Fitting a nanobody to a BACON domain-containing protein

The site on this BACON domain-containing protein from Bacteroidota mixes aromatic and aliphatic side chains with charged ones. A binder has to cover the oily patches without stranding polar groups away from water or a partner. All structures and outcomes here are model predictions, and experiments might disagree.

Target: MWKYFMIILTAMCCVCCKEKNTLPLKISTRQIEVAKAGGEYNVTITGDKWWLLPYVMIDRKYIDEVKVSYEGEGNKKLPVKIEGEWFTLLQKDNETLYIKIAGNDTGKDRTLLILLQSYNYFPDVLVIQKGK

Starting nanobody: QVQLVESGGGLVQAGGSLRLSCAASGSNDILFLMGWYRQAPGKQRELVAVIGNAGYTFYADSVEGRSTISSDNAKNTVYLQLSSLKPEDTAVYYCNAEYFSVTEIGKRLDYWGQGTQVTVSS

Co-folded model of the target and the binder:
Amino acid sequence: MWKYFMIILTAMCCVCCKEKNTLPLKISTRQIEVAKAGGEYNVTITGDKWWLLPYVMIDRKYIDEVKVSYEGEGNKKLPVKIEGEWFTLLQKDNETLYIKIAGNDTGKDRTLLILLQSYNYFPDVLVIQKGK
Amino acid sequence: QVQLVESGGGLVQAGGSLRLSCAASGSNDILFLMGWYRQAPGKQRELVAVIGNAGYTFYADSVEGRSTISSDNAKNTVYLQLSSLKPEDTAVYYCNAEYFSVTEIGKRLDYWGQGTQVTVSS
């Protein structure tokens, strides 16, 4: 008598968009608030292989004028370190993103969006630094 | 209003090639990622290939070596060249575009095309 066949999976719209598990990585924080003086931070990233993209966003603008260091061979080289004017990003090991932020003497808050990749998953970590 | 306009699908014999294109328009947000997904009858939608703003790519295993994704950033257009096509490549191919919002820091916006049919005959 029960006519249930309630279809469960129309809600899979968001999941179906990527066709892998929706979150193949576990990232210990996706947002870091940094004092004017700067600091050093570690983000733990587990679950699968990941790597830095060789560009960032600063104040919502793409910035590719950064120094990128690569590891690997041939066309399998992957970015492991990015150095900008006021930040250093390093894949310290397979589970650790190291972030160094210099002091902010601009008088204004600034943002850095760190872009990552794990196969077809492209997560990010947002850094917000106070200017005062 | 974001629009994704897909083209290039059709009927092709096994071993043949097709080039799909998708043009994104209608947003001042920051285009971050474009890609192609496909769905065969009775199957889940699956990734085919994606390309990031700076040209970084990823291909599903099933099409690696037989496909090339590329972009023309000036036209907000992505292309998927498929070669050595097999009957199992028969599916509706969907364009996807992801943007970062210009008004909300860190917010992503995700859009899909209507799909274009690719049919590979044996």

Numbering is sequential along each chain. Mutations are always in the binder, and each round is compared with the working design, the best so far.

Problem: Predict the effect of L33F, A54I and E98D on complex formation.

Solution: It is predicted to be strongly favoured, and this becomes the working design. In a shifted pose, the binder's F33 still packs against target F122, while I54 extends beyond target Y55 to Y62 and D64, plausibly filling space alanine leaves empty. Binder position 98 makes no steady contact either way.

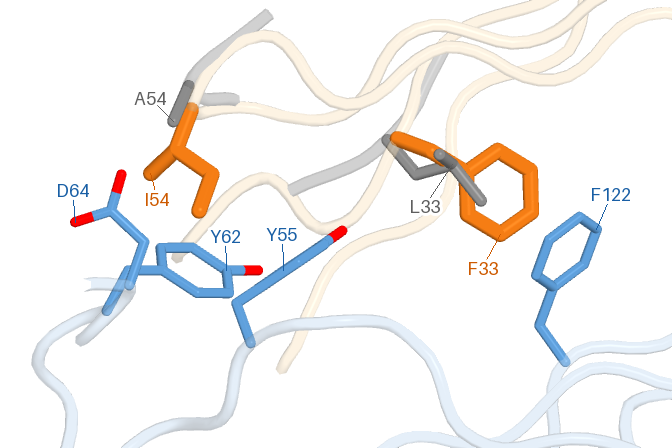
A54I and L33F beside target Y55, Y62, D64 and F122, with old side chains gray, new ones orange and target residues blue. Only one of the repeated predictions is pictured each time, with dashes for its possible hydrogen bonds; only those that persist from model to model count as bonds in the text.

Problem: Are F58A and R108I worth making?

Solution: Probably not; predicted binding falls sharply, and no reliable pose emerges. In CDR2, alanine cannot match F58's coverage of target W51 and Q117. In CDR3, isoleucine cannot reproduce R108's salt bridge to target D124 or its hydrogen bond to the target's F122 backbone.

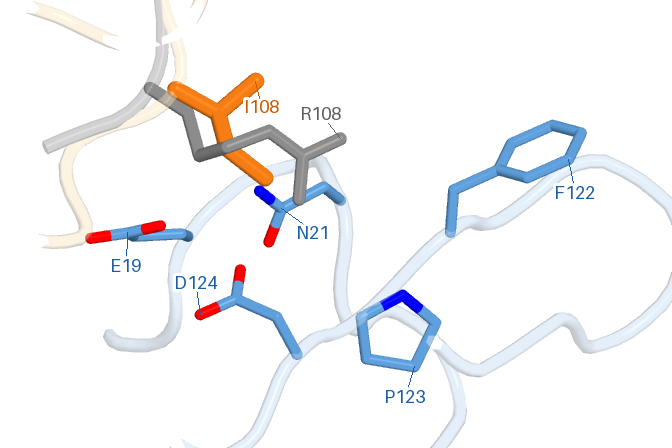
R108I near target F122 and D124.

Problem: What happens to binding with L31F, Y56L and D110R?

Solution: It probably deteriorates greatly, with no dependable pose. The binder's L31 bonds to target Y62 through its backbone, so the other changes are easier to interpret. Leucine lacks Y56's ability to hydrogen-bond with target Q117, and arginine reverses the charge that pairs D110 with target K20.

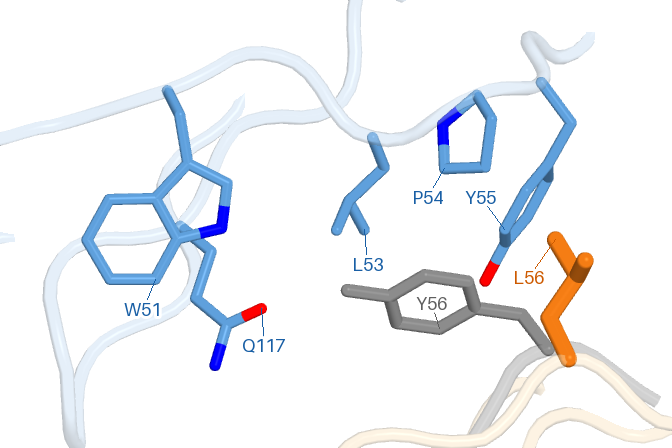
Y56L among target L53, P54, Y55 and Q117.

Problem: How do L31Y and F58N affect complex formation?

Solution: It is predicted to be strongly disfavoured, and the pose is uncertain. Small, polar asparagine may be a poor substitute for the ring against target W51, though the bulkier CDR1 residue near target Y62 could also contribute.

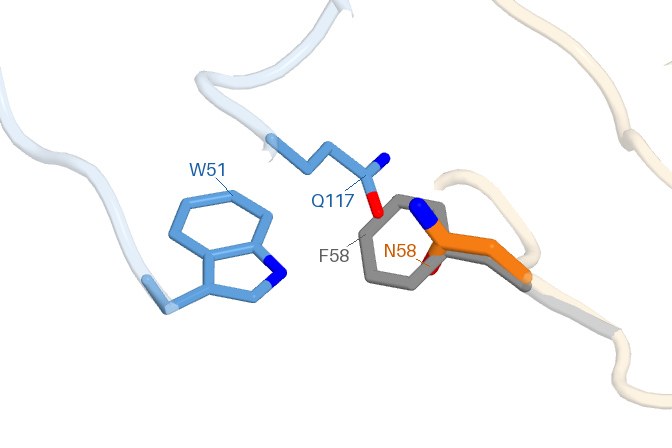
F58N beside target W51 and Q117.

Problem: Would F32V, F33Y and F58L pay off?

Solution: Probably not; binding is predicted to drop steeply, without a convincing pose. Valine is probably too short to span target L53, L115 and F122 as the binder's F32 does. The variant also adds a hydroxyl near target F122 and removes the ring beside target W51.

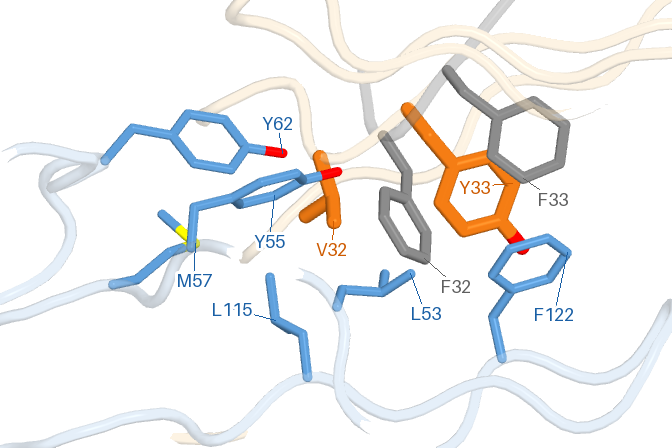
F32V and F33Y near target L53, L115 and F122.

Problem: What becomes of binding with L31K and R108H?

Solution: It probably weakens greatly. The binder's K31 keeps the backbone bond to target Y62. Histidine, shorter than arginine and usually neutral, only hydrogen-bonds to target D124, losing the salt bridge and the bond to target F122. Other contacts with target N120, F122 and D124 also disappear.

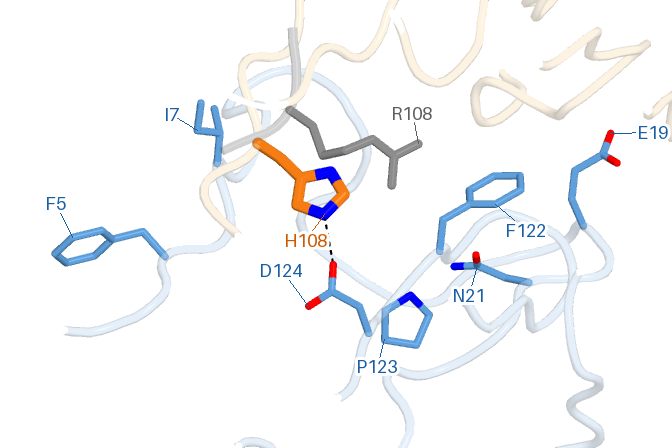
R108H beside target F122 and D124.

Problem: Predict how I54F and F58Y change complex formation.

Solution: It is predicted to be favoured, and both are carried forward. The binder's F54 adds target I63 to its contacts with Y55, Y62 and D64, while Y58 adds target Y119. Nearby, binder N53 and Y56 gain hydrogen bonds to target Y55 and W51, respectively. Broader side chains seem to suit this aromatic surface.

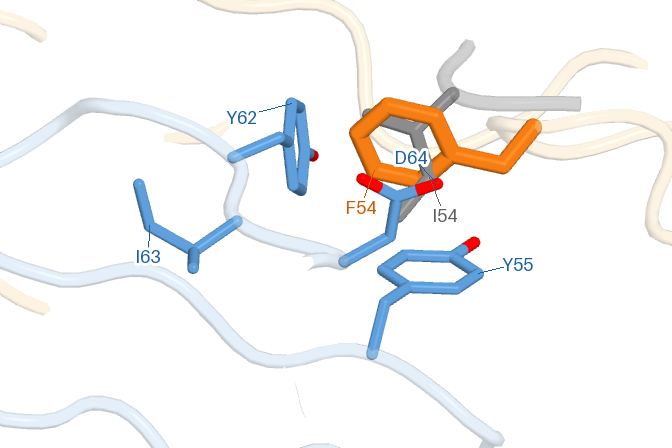
I54F among target Y55, Y62, I63 and D64.

Problem: Is there a case for N53S, F54K and R108Q?

Solution: Probably not; predicted binding falls heavily, and the binder finds no settled pose. Serine offers less surface than N53 to target Y55 and Y62, lysine replaces the ring packed there, and neutral glutamine cannot form a salt bridge with target D124.

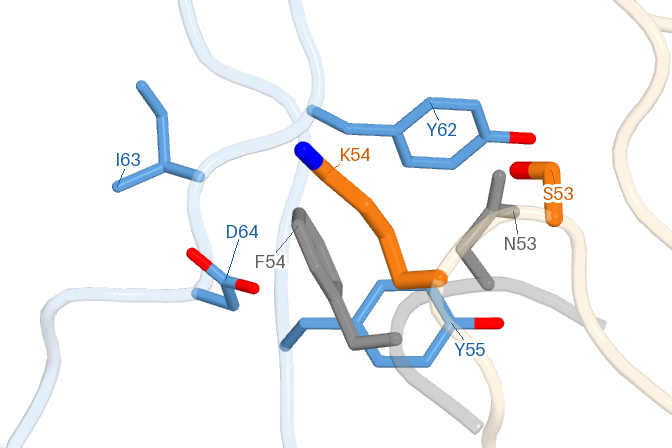
F54K and N53S near target Y55, Y62 and D64.

Problem: How does binding respond to Y58T, F100Y and R108L?

Solution: It probably deteriorates badly, with no trustworthy pose. The binder gives up its ring against target W51 and its charge beside target D124. The hydroxyl added at CDR3 position 100 may also sit poorly among target M57, L113 and L115.

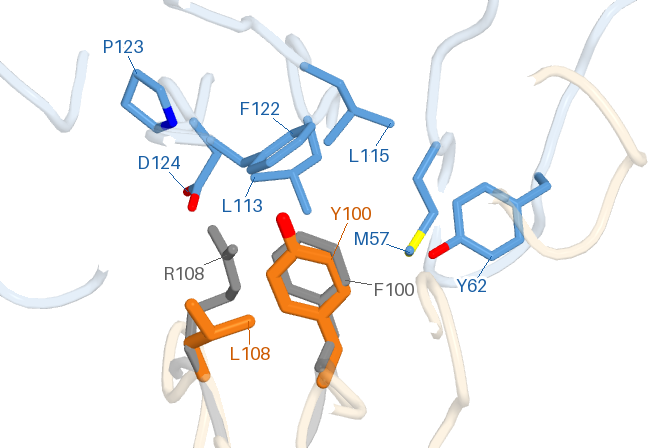
F100Y and R108L near target M57, L113, L115 and D124.

Problem: Predict the outcome of L31R and Y58F for the complex.

Solution: Its formation is predicted to be strongly disfavoured. The binder's R31 loses the backbone bond and only grazes target Y62. F58 retains the packing partners of Y58, although binder Y56 loses its bond to target W51. Since phenylalanine served here earlier, arginine is the likelier cause, but neither mutation is tested alone.

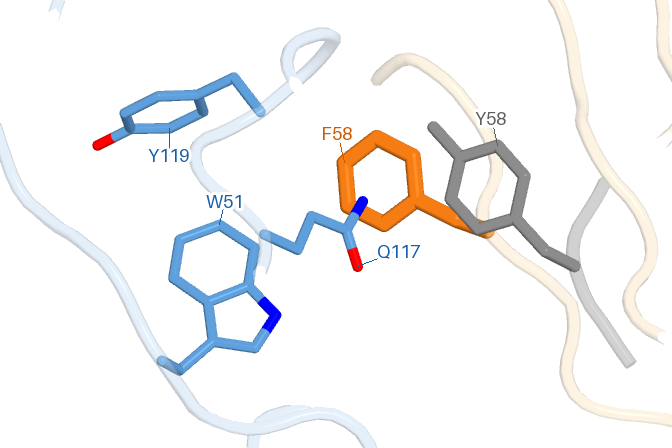
Y58F beside target W51, Q117 and Y119.

Problem: Are I30Y, F33Y and F54N worthwhile?

Solution: Probably not; a large loss of binding is predicted. The pose shifts: binder position 30 moves from target M57 and Y62 to F122, and position 33 from target K20 and F122 to M57. The binder's N54 leaves the patch around target Y55 to hydrogen-bond with target D124, apparently a poor exchange.

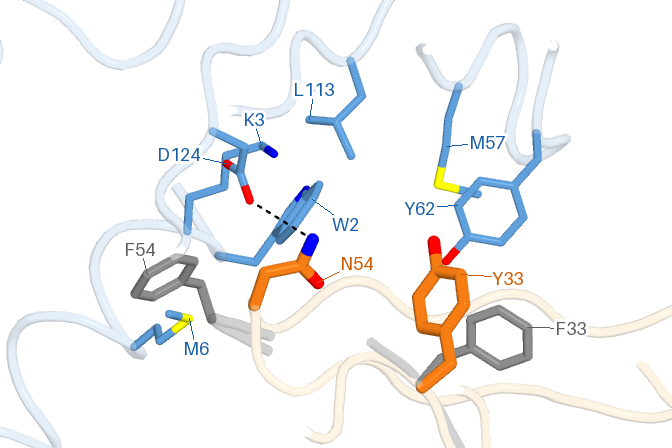
F54N and F33Y with target M57, Y62 and D124.

Problem: What happens when the binder carries L31N, D98K and F100M?

Solution: Binding probably suffers greatly, and no clear pose results. The binder's D98 pairs with target K20 in the working design, so lysine could bring repulsion. Flexible methionine may also fill the space by target M57, L113 and L115 less well than a ring.

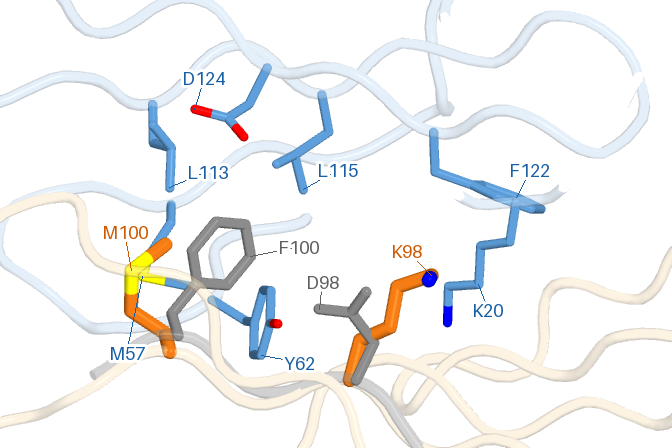
F100M and D98K near target K20, M57, L113 and L115.

Problem: Predict what L31F, F54I and Y56P do to complex formation.

Solution: It is predicted to be disfavoured. In a shifted pose, the binder's F31 keeps its backbone bond, but I54 loses target I63 and D64. Proline cannot supply binder Y56's hydrogen bonds to target W51 and Q117, and also loses contact with target P54.

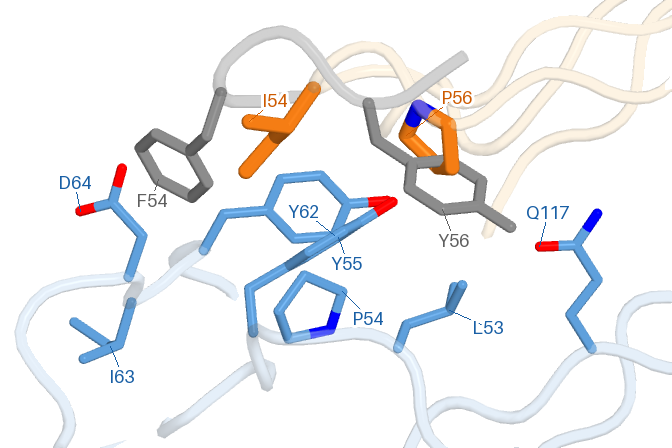
Y56P and F54I near target P54, Y55, Y62 and Q117.

Problem: Would I30L, D98E and F100L be worth it?

Solution: Probably not; predicted binding drops markedly. These conservative-looking changes each shed contacts. The binder's L30 loses target Y62, E98 lacks the salt bridge to target K20, and L100 keeps only target M57. Shape and reach appear to matter as well as chemical class.

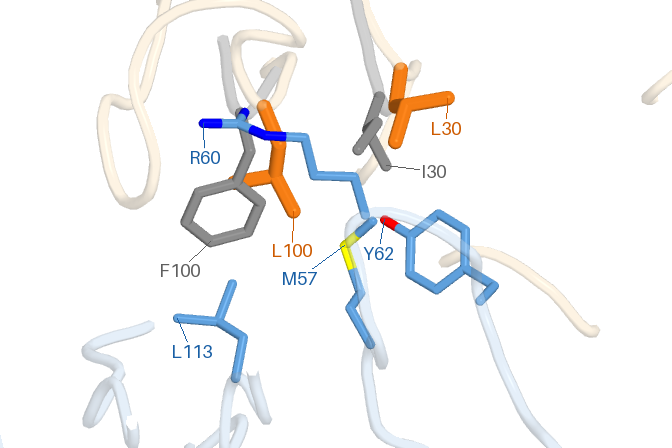
F100L and I30L beside target M57, Y62 and L113.

Problem: What happens to binding with G52F, N53P and T103D?

Solution: It probably improves, and all three join the working design. Where glycine only brushes target Y55, the binder's F52 packs against target L53, Y55 and F122. P53 still rests on target Y55 and Y62, and binder position 103 has no steady contact before or after. The added packing may outweigh the hydrogen bonds lost at binder positions 53 and 56.

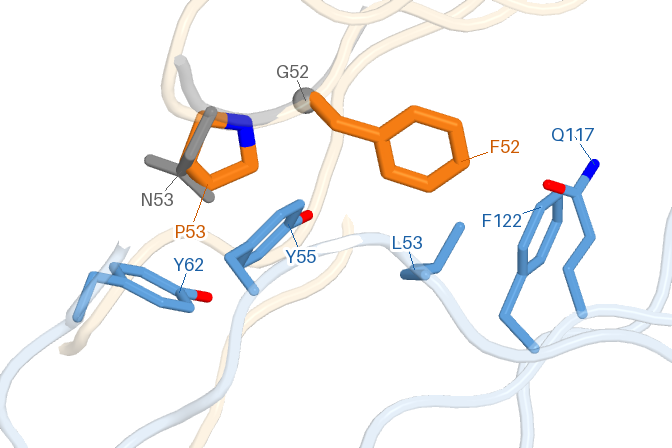
N53P and G52F among target L53, Y55, Y62 and F122.

Problem: Predict the effect of L31Y, F54K and Y56S on the complex.

Solution: Its formation is predicted to be disfavoured. The binder's Y31 preserves the backbone bond, and K54 gains a salt bridge with target D64 but gives up packing on target Y55, Y62 and I63. S56 loses target P54 and hardly reaches Y55. The ion pair seemingly cannot repay two lost rings.

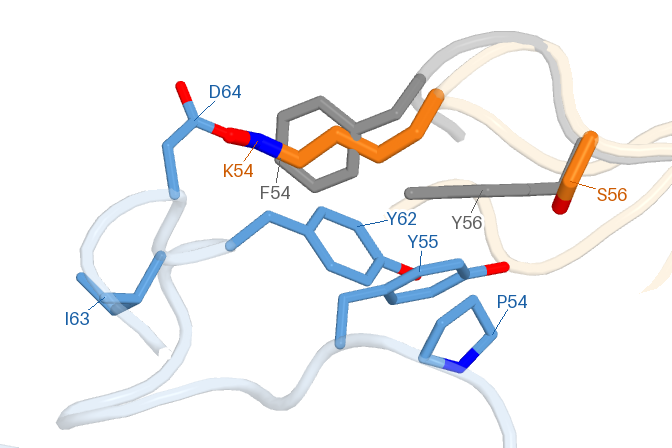
F54K and Y56S near target P54, Y55, Y62 and D64.

The best design is the one from round 15, with a confidently modelled interface and far better predicted binding than the start. It carries L33F, G52F, N53P, A54F, F58Y, E98D and T103D.

Final nanobody: QVQLVESGGGLVQAGGSLRLSCAASGSNDILFFMGWYRQAPGKQRELVAVIFPFGYTYYADSVEGRSTISSDNAKNTVYLQLSSLKPEDTAVYYCNADYFSVDEIGKRLDYWGQGTQVTVSS

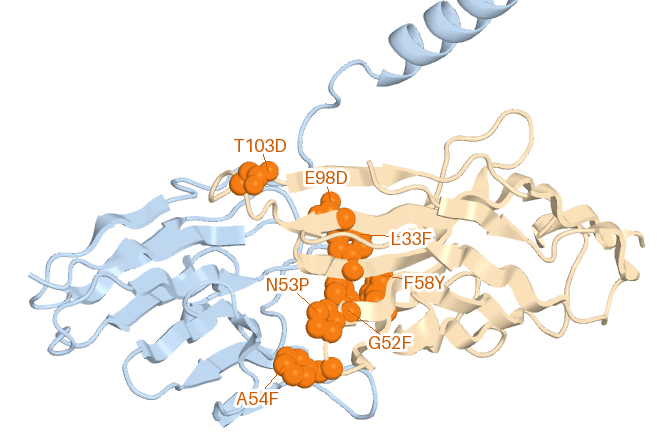
The final complex, with the target pale blue, the binder pale orange and side chains that differ from the start as orange spheres.

Because mutations come in groups, individual contributions remain inferences. The predictions favour broad aromatic coverage. In CDR1, that means F32 and F33 against target F122. In CDR2, it means F52, F54 and Y56 around target Y55, with Y58 over target W51, Q117 and Y119. In CDR3, F100 covers target M57, L113 and L115.

They also favour keeping binder R108, whose long, charged side chain engages both target D124 and the F122 backbone, and I30 and L31 beside target Y62. Every variant replacing L31 fares worse, which its backbone contact alone does not explain. Avoid shrinking the rings, trading their packing for a lone polar contact, or placing positive charge near target K20.